# Editing a nanobody against a folate pathway enzyme

The target is 2-amino-4-hydroxy-6-hydroxymethyldihydropteridine pyrophosphokinase from Nitrospirota, and the binder is a 121-residue nanobody.

Target sequence: MTLIALSIGSNLGKREENINKAIKMLSERGVIVQEVSSFYETEPWGYKDQPAFINIAVKAKTSLSPQKLLDVVKSIELKLGREKNFKWGPRLIDIDIIFYNDLIIDNDEIKIPHPLMQEREFVLKPLVEIMPHMVHPLFQRNIETLLNEFKGGIEIGKNNKHQD

Starting design: QVQLVESGGGSVQAGGSLRLSCAASGYLSSFSIVAWFRQAPGKGDERVAVIFRGANVQNYADSVKGRFTISQDNAKNTVYLQMNSLKPEDTALYYCASRDLFSKSAKYTNWGQGTQVTVSS

Modelled complex:
């Protein structure tokens, strides 16, 4: 069994019910859910009048390969769908693979760890609650450190030249 | 606030079974994620089972996997822990705890008083 981390977002309809459906469908499809974070509310990207997103982090284990895990995630997103036919509008569910153990994968279909996660408080903050010591395989920092650097990067950037 | 009352503890010989109950009353919005914890003498708390009630998804600690089953009866607002093939090392004070899935914290905010389980050789 391989340790993974997921981010689940919803900004449409019954957001709590959508998250519960996603967790249930993941469990049915070979993702063993171990822990879930609190939700974190963020502003939507792109479309000004969309409702706010709710984001939750999930700590899980799986025997699925990275590609099969991606296929499962995309299948769940499709099955839960976009119930309102907004061309550029809110989604019912987004499920992102954040970590697959310590693997680094960067190709046209799959990017793990999820790119730019270190710049997204809505990913870092929920993830710190359940996996604060998980080490990012590219940056070689744990999630708690990445969140602290995100929040204090301006101040830390001023001073870190004075260390050996 | 949700109020949690455990029952079903007691003494049993090794190999025996017990069923714990965690009955909820009050504000049930905080009864969405429910876990059983245990504290053995001289040890810290161990989460032995959790149920994500809205999804009806369960997870178990390796120490109890295959022997313990967490379940729910939504009509009674009750979560159960069926404990089979009990071992002396399962002796502990068992607590149920709950939190809201969509709270601002992943901490369990509601705790029962605990029920003692004693497994003799």
């Amino acid at each position: 069994m391989t340790l993974i981390a997921l981010s689940i977002g919803s900004n449409l309809g019954k957001r709590e019910e959508n998250i519960n459906k996603a967790i249930k469908m993941l469990s049915e499809r070979g993702v063993i859910v171990q822990e879930v974070s609190s939700f974190y509310e963020t502003e939507p990207w792109g479309y000004k009048d969309q409702p706010a997103f709710i984001n939750i982090a999930v700590k899980a284990k799986t025997s699925l390969s990275p590609q099969k895990l991606l296929d499962v995630v995309k299948s769940i997103e499709l099955k839960l769908g976009r119930e309102k036919n907004f061309k550029w509008g809110p989604r019912l569910i987004d499920i992102d693979i954040i970590f697959y153990n310590d693997l680094i994968i960067d190709n046209d279909e799959i990017k793990i760890p999820h790119p730019l996660m270190q710049e997204r408080e809505f990913v870092l903050k929920p993830l710190v609650e359940i996996m604060p010591h998980m080490v990012h395989p590219l940056f070689q920092r744990n999630i708690e450190t990445l969140l602290n650097e995100f929040k204090g990067g301006i101040e830390i950037g001023k001073n870190n030249k004075h260390q050996d | 606030q949700v109020q949690l009352v455990e029952s079903g503890g007691g003494s049993v010989q090794a190999g025996g079974s017990l069923r714990l109950s965690c009955a909820a009353s009050g504000y049930l919005s905080s009864f969405s994620i429910v876990a059983w914890f245990r504290q053995a003498p001289g040890k810290g708390d161990e989460r032995v089972a959790v149920i994500f009630r809205g999804a009806n998804v369960q997870n178990y600690a390796d120490s109890v996997k295959g022997r313990f089953t967490i379940s729910q009866d939504n009509a009674k607002n009750t979560v159960y822990l069926q404990m089979n093939s009990l071992k002396p090392e399962d002796t502990a004070l068992y607590y149920c705890a709950s939190r809201d899935l969509f709270s601002k914290s992943a901490k369990y905010t509601n705790w029962g008083q605990g029920t003692q389980v004693t497994v003799s050789s």

All structures and binding changes here are computed, with nothing measured at the bench. Residues are numbered sequentially along each chain, not by an antibody scheme.

The nanobody sits across a target helix, a strand and the following loop. In CDR2, Ala55 and Val57 rest on the helix, Phe52 covers target Val33, Glu35 and Val36, and Asn59 hydrogen bonds to the strand's backbone. Framework Arg47 forms a salt bridge with target Glu35. In CDR3, Arg99 bonds to the backbone of target Val36, while Phe102 lies against target Glu16 and Phe39. This design begins as the current lead.

## 1. S103R

In this model, S103R appears to leave the binder better at binding the target. CDR3's Ser103 only grazes target Ser38 and Phe39, and arginine merely brushes Ser38. The benefit may be indirect: binder Arg99 gains a salt bridge to target Glu129, and binder Val57 gains contact with target Lys24 and Val33. The edit is kept.

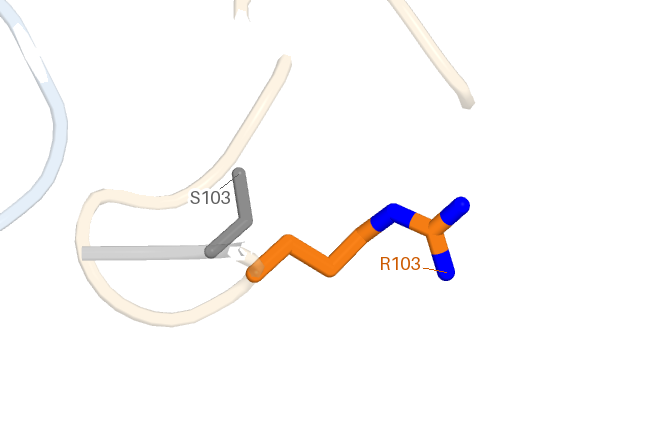
S103R, with the old binder laid onto the new pose, the old side chain gray and the new orange; target residues, blue in close-ups, are too distant to appear. Here and below, any dashes link polar atoms that lie close in one sampled model; a bond that most other predictions lack is treated as absent in the text.

## 2. A55E

Should the binder carry A55E, its affinity is predicted to fall sharply. Ala55 nestles against target Asn20 and Ile23, whereas the mutant cannot be placed reliably. A larger, charged side chain probably fits poorly against this partly nonpolar stretch of helix. Alanine stays.

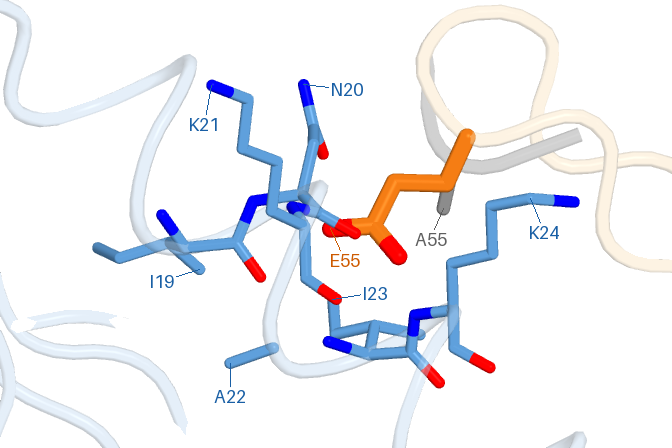
A55E overlaid on the earlier pose, beside target Asn20, Ile23 and Lys24.

## 3. F52R

With F52R in place, the binder is expected to underperform the current lead by far. Phe52 spreads its ring over target Val33, Glu35 and Val36, and arginine yields no dependable pose. Despite the nearby glutamate, a flexible cation seems a poor cover for these valines. The edit is dropped.

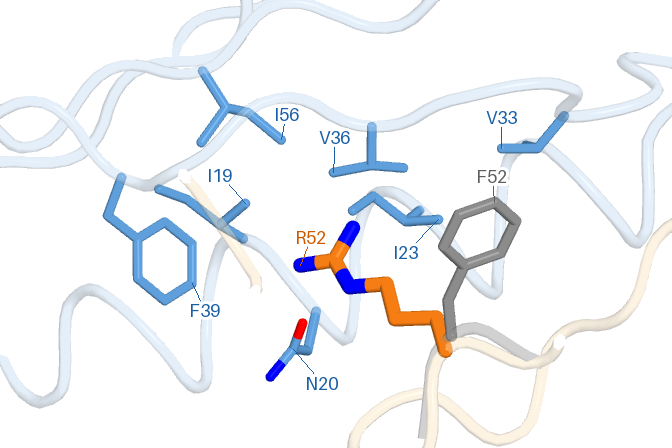
F52R overlaid on the earlier pose, with target Ile23, Val33 and Val36.

## 4. S105L

The S105L mutant looks like a wash in the prediction. Serine and leucine alike only skim target Ser38 and Glu129, so the added hydrophobic bulk in CDR3 probably has little to bury. Elsewhere, some contact with the target helix is gained, and a backbone bond to target Ser38 passes from binder Lys104 to Arg103. Serine is retained.

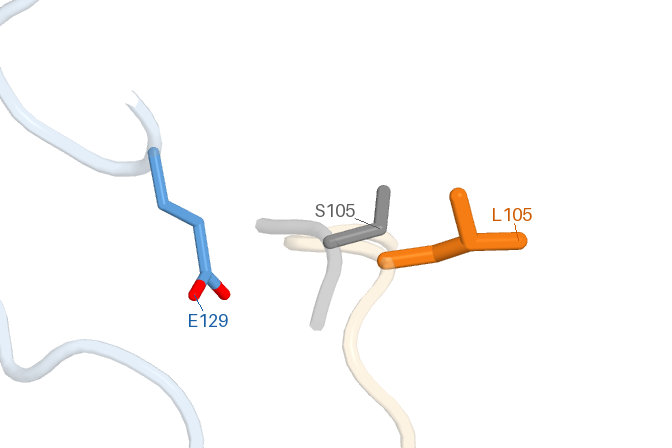
S105L beside target Glu129.

## 5. V57G

Consider V57G: it badly hurts predicted binding. Val57 fits among target Ile23, Lys24, Ser27 and Val33, bridging helix and strand. With glycine, the binder's placement becomes uncertain, plausibly because that space empties and CDR2 loosens. The current lead stands.

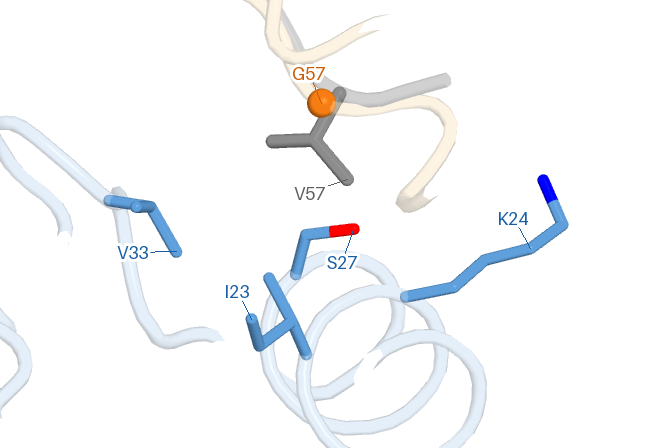
V57G overlaid on the earlier pose, among target Ile23, Lys24, Ser27 and Val33.

## 6. F52L

As modelled, F52L appears to leave the binder much worse at binding. Leucine remains hydrophobic, yet no trustworthy pose emerges. Taken with the arginine result, this suggests that the target strand from Val33 to Val36 favors a broad, flat ring. Phenylalanine stays.

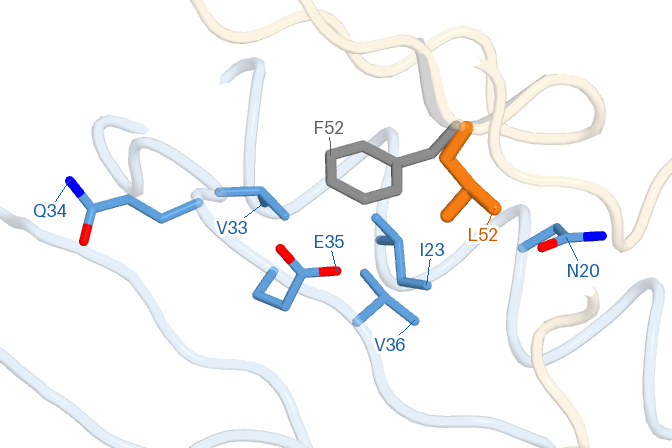
F52L overlaid on the earlier pose, along target Val33 through Val36.

## 7. G54R

Should the binder carry G54R, its computed affinity drops steeply. Gly54 in CDR2 makes only glancing contact with target Asn20. The mutant has no reliable pose to inspect, though arginine may crowd or distort the loop. It is discarded.

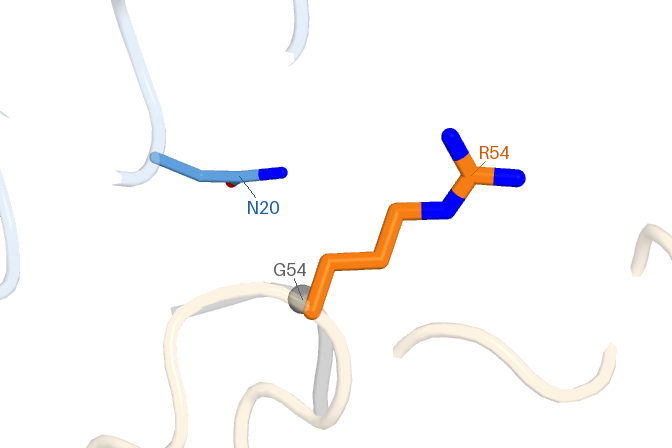
G54R overlaid on the earlier pose, near target Asn20.

## 8. G54A

With G54A in place, the binder trails the current lead badly in the model. The new methyl group presses against target Asn20, but the pose shifts and binder Ala106 loses target Glu129. Even a minimal side chain seems disruptive, and glycine stays.

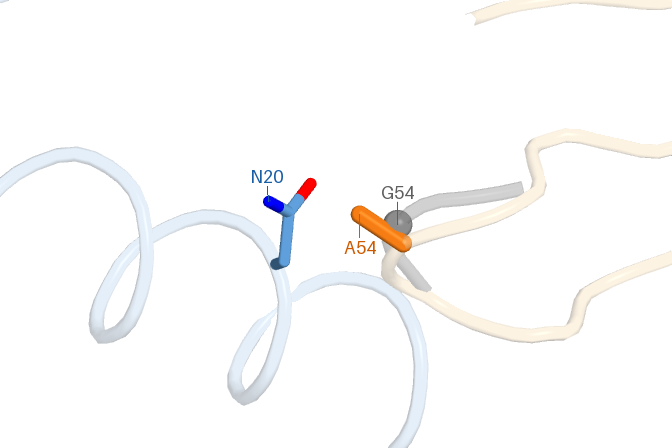
G54A beside target Asn20.

## 9. G54H

Honestly, the G54H mutant looks like a big step backward in predicted binding. Histidine, like glycine, hardly reaches target Asn20, so the contacts do not explain the loss. The edit is dropped.

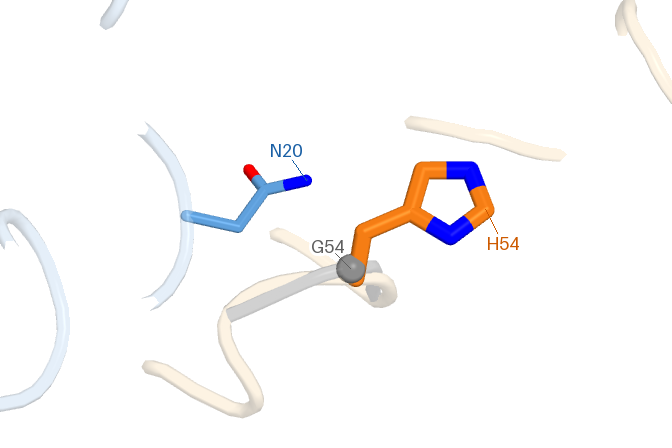
G54H beside target Asn20.

## 10. V57L

Let's talk about V57L. It is predicted to hurt binding severely. Leucine keeps target Ser27 and Val33 but loses Ile23 and Lys24. Since glycine also fares poorly, valine's compact, branched shape appears to matter more than hydrophobic bulk. Valine stays.

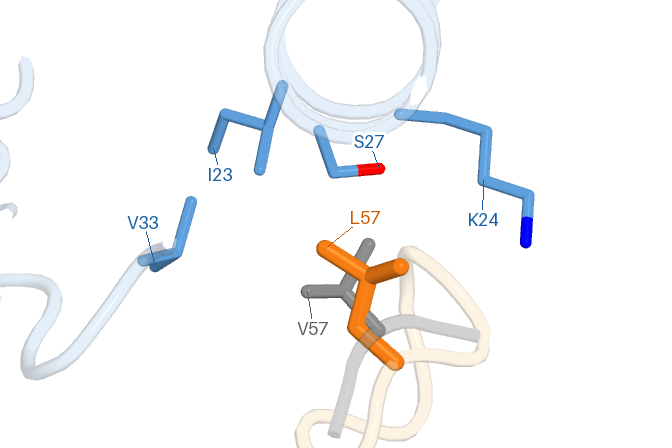
V57L with target Ile23, Lys24, Ser27 and Val33.

## 11. F31N

In this model, F31N appears to improve binding. Phe31 in CDR1 has no consistent partner, whereas asparagine hydrogen bonds to target Asn20 and rests against target Phe39. A short amide, able to donate and accept hydrogen bonds, likely suits the target's own amide. F31N joins S103R in the current lead.

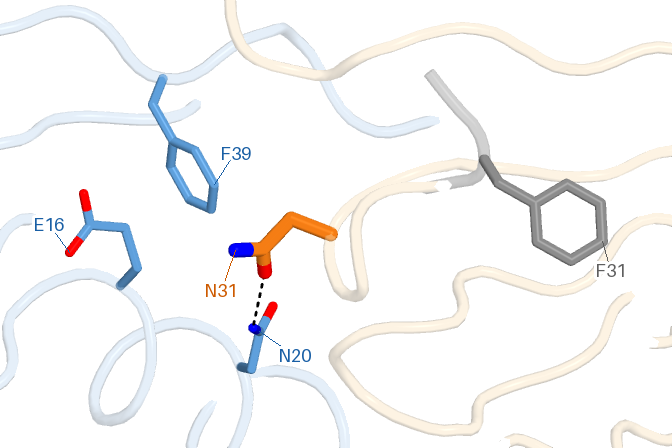
F31N, with the old binder laid onto the new pose, near target Glu16, Asn20 and Phe39.

## 12. G54S

Should the binder carry G54S, its affinity is expected to fall a long way. Serine turns glycine's faint touch on target Asn20 into close contact and a hydrogen bond, and binder Ser105 gains a backbone bond to target Glu129. These gains do not explain the result; the loop may need backbone angles that only glycine adopts easily. The edit is not kept.

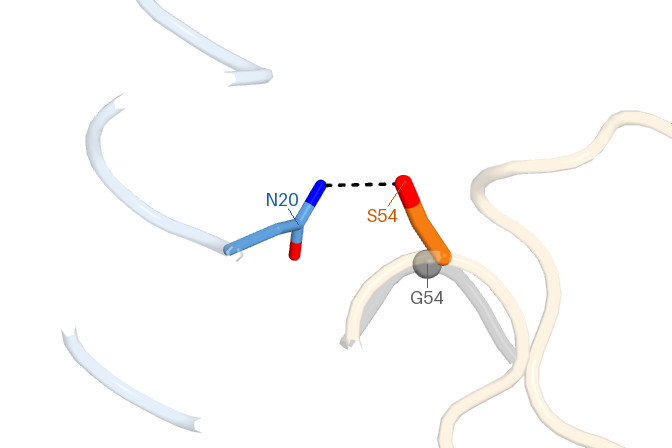
G54S beside target Asn20.

## 13. G54L

With G54L in place, the modelled binder falls far short of the current lead. Leucine leans on target Asn20 more than glycine does, and binder Phe102 picks up target Glu16. However, binder Val57 loses target Ile23, hinting that CDR2 sits less snugly. Glycine remains.

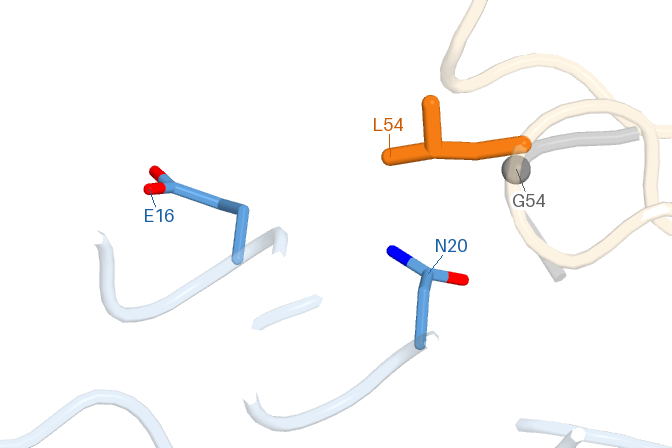
G54L with target Glu16 and Asn20.

## 14. G54K

The G54K mutant looks like a major setback in the prediction. Lysine makes fuller contact with target Asn20, but binder Val57 loses target Lys24 and Val33, and binder Ser105 loses its backbone bond to target Ser38. New contacts elsewhere with target Gln34 and Glu16 apparently cannot compensate. The current lead is unchanged.

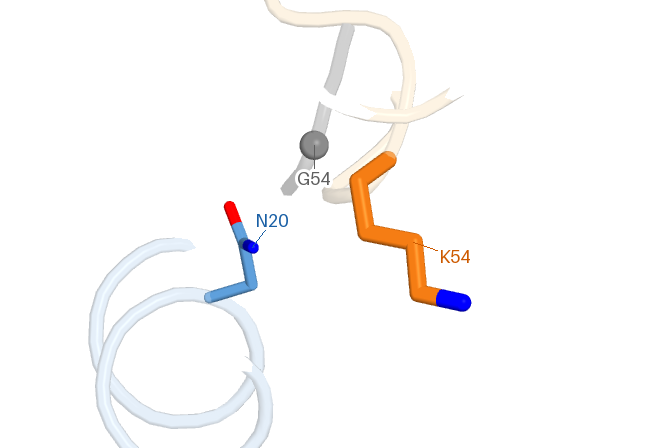
G54K beside target Asn20.

## 15. N59T

Take N59T: it leaves predicted binding about the same. Threonine preserves asparagine's hydrogen bond to the backbone of target Val33 and also lies against that residue. Either small polar side chain seems able to do the job, and asparagine is retained.

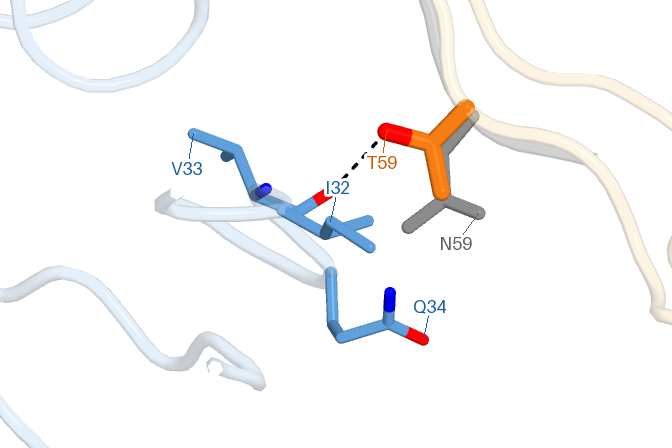
N59T with target Ile32, Val33 and Gln34.

## 16. L101Q

As computed, L101Q appears to leave the binder better at binding. Leu101 in CDR3 rests on target Val36, Ser38 and Phe39, pairing its backbone with that of Phe39. Glutamine gives up Val36, keeps the rest and hydrogen bonds to the backbone of target Ser37, so its amide probably suits this loop. Binder Asn56 also gains a backbone bond to target Lys24, while binder Ser105 loses one to target Ser38. The edit is carried forward.

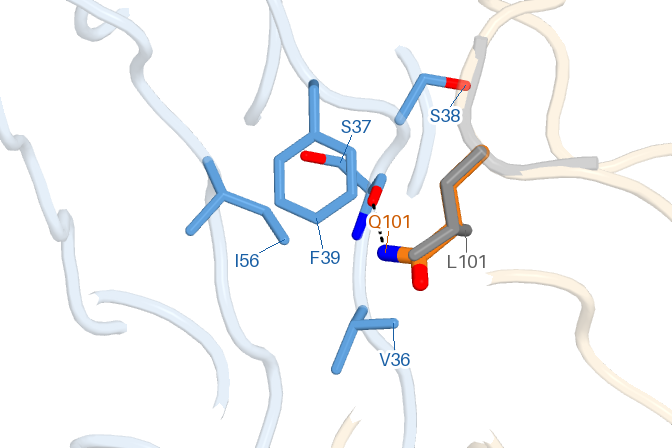
L101Q with target Val36 through Phe39 and Ile56.

## 17. Q101F

Should the binder carry Q101F, its predicted affinity plunges. Glutamine's bonds to target Ser37 and Phe39 and its close fit on the loop give way to a backbone bond to target Ser38. Binder Ile33 also loses target Val36, although binder Asn31 gains a bond to target Glu16. The rigid ring is probably too bulky here, so glutamine stays.

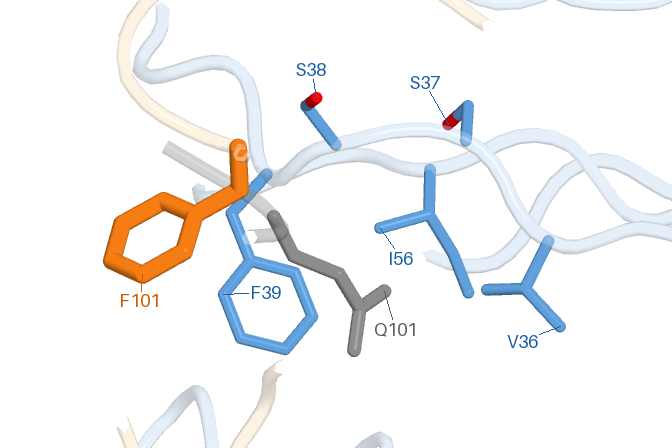
Q101F with target Val36 through Phe39 and Ile56.

## What this target wants

The best design is F31N/L101Q/S103R, which has a confidently modelled interface and is predicted to bind far better than the start.

Final sequence: QVQLVESGGGSVQAGGSLRLSCAASGYLSSNSIVAWFRQAPGKGDERVAVIFRGANVQNYADSVKGRFTISQDNAKNTVYLQMNSLKPEDTALYYCASRDQFRKSAKYTNWGQGTQVTVSS

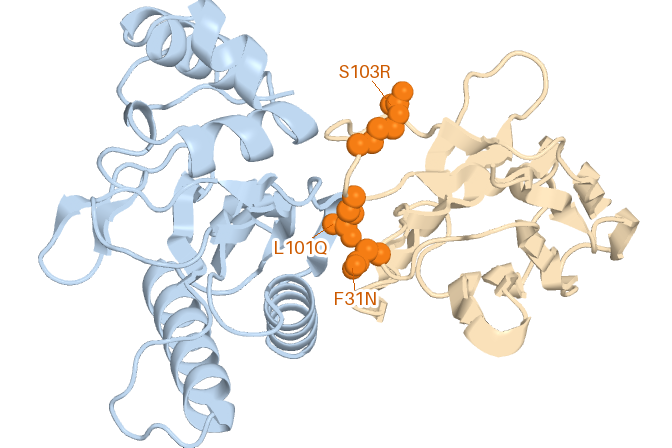
The final complex, with the target pale blue, the binder pale orange and the F31N/L101Q/S103R side chains as orange spheres.

The predictions favor a closely fitted CDR2: aromatic Phe52 over the target strand, glycine at 54, small Ala55 against the helix, and compact Val57 between helix and strand.

Around that core, they favor polar side chains with partners in reach. Binder Arg47, Asn59 (or threonine), Arg99 and Gln101 bond to the target backbone between Val33 and Ser37, while binder Asn31 pairs with target Asn20. Both arginines form salt bridges with target Glu35, and Arg99 also reaches target Glu129. Binder Arg103 seems to help indirectly.

They disfavor every side chain tried at binder position 54, even one that adds a hydrogen bond. They also argue against removing the ring at 52, placing glutamate at 55, resizing Val57 or putting phenylalanine at 101.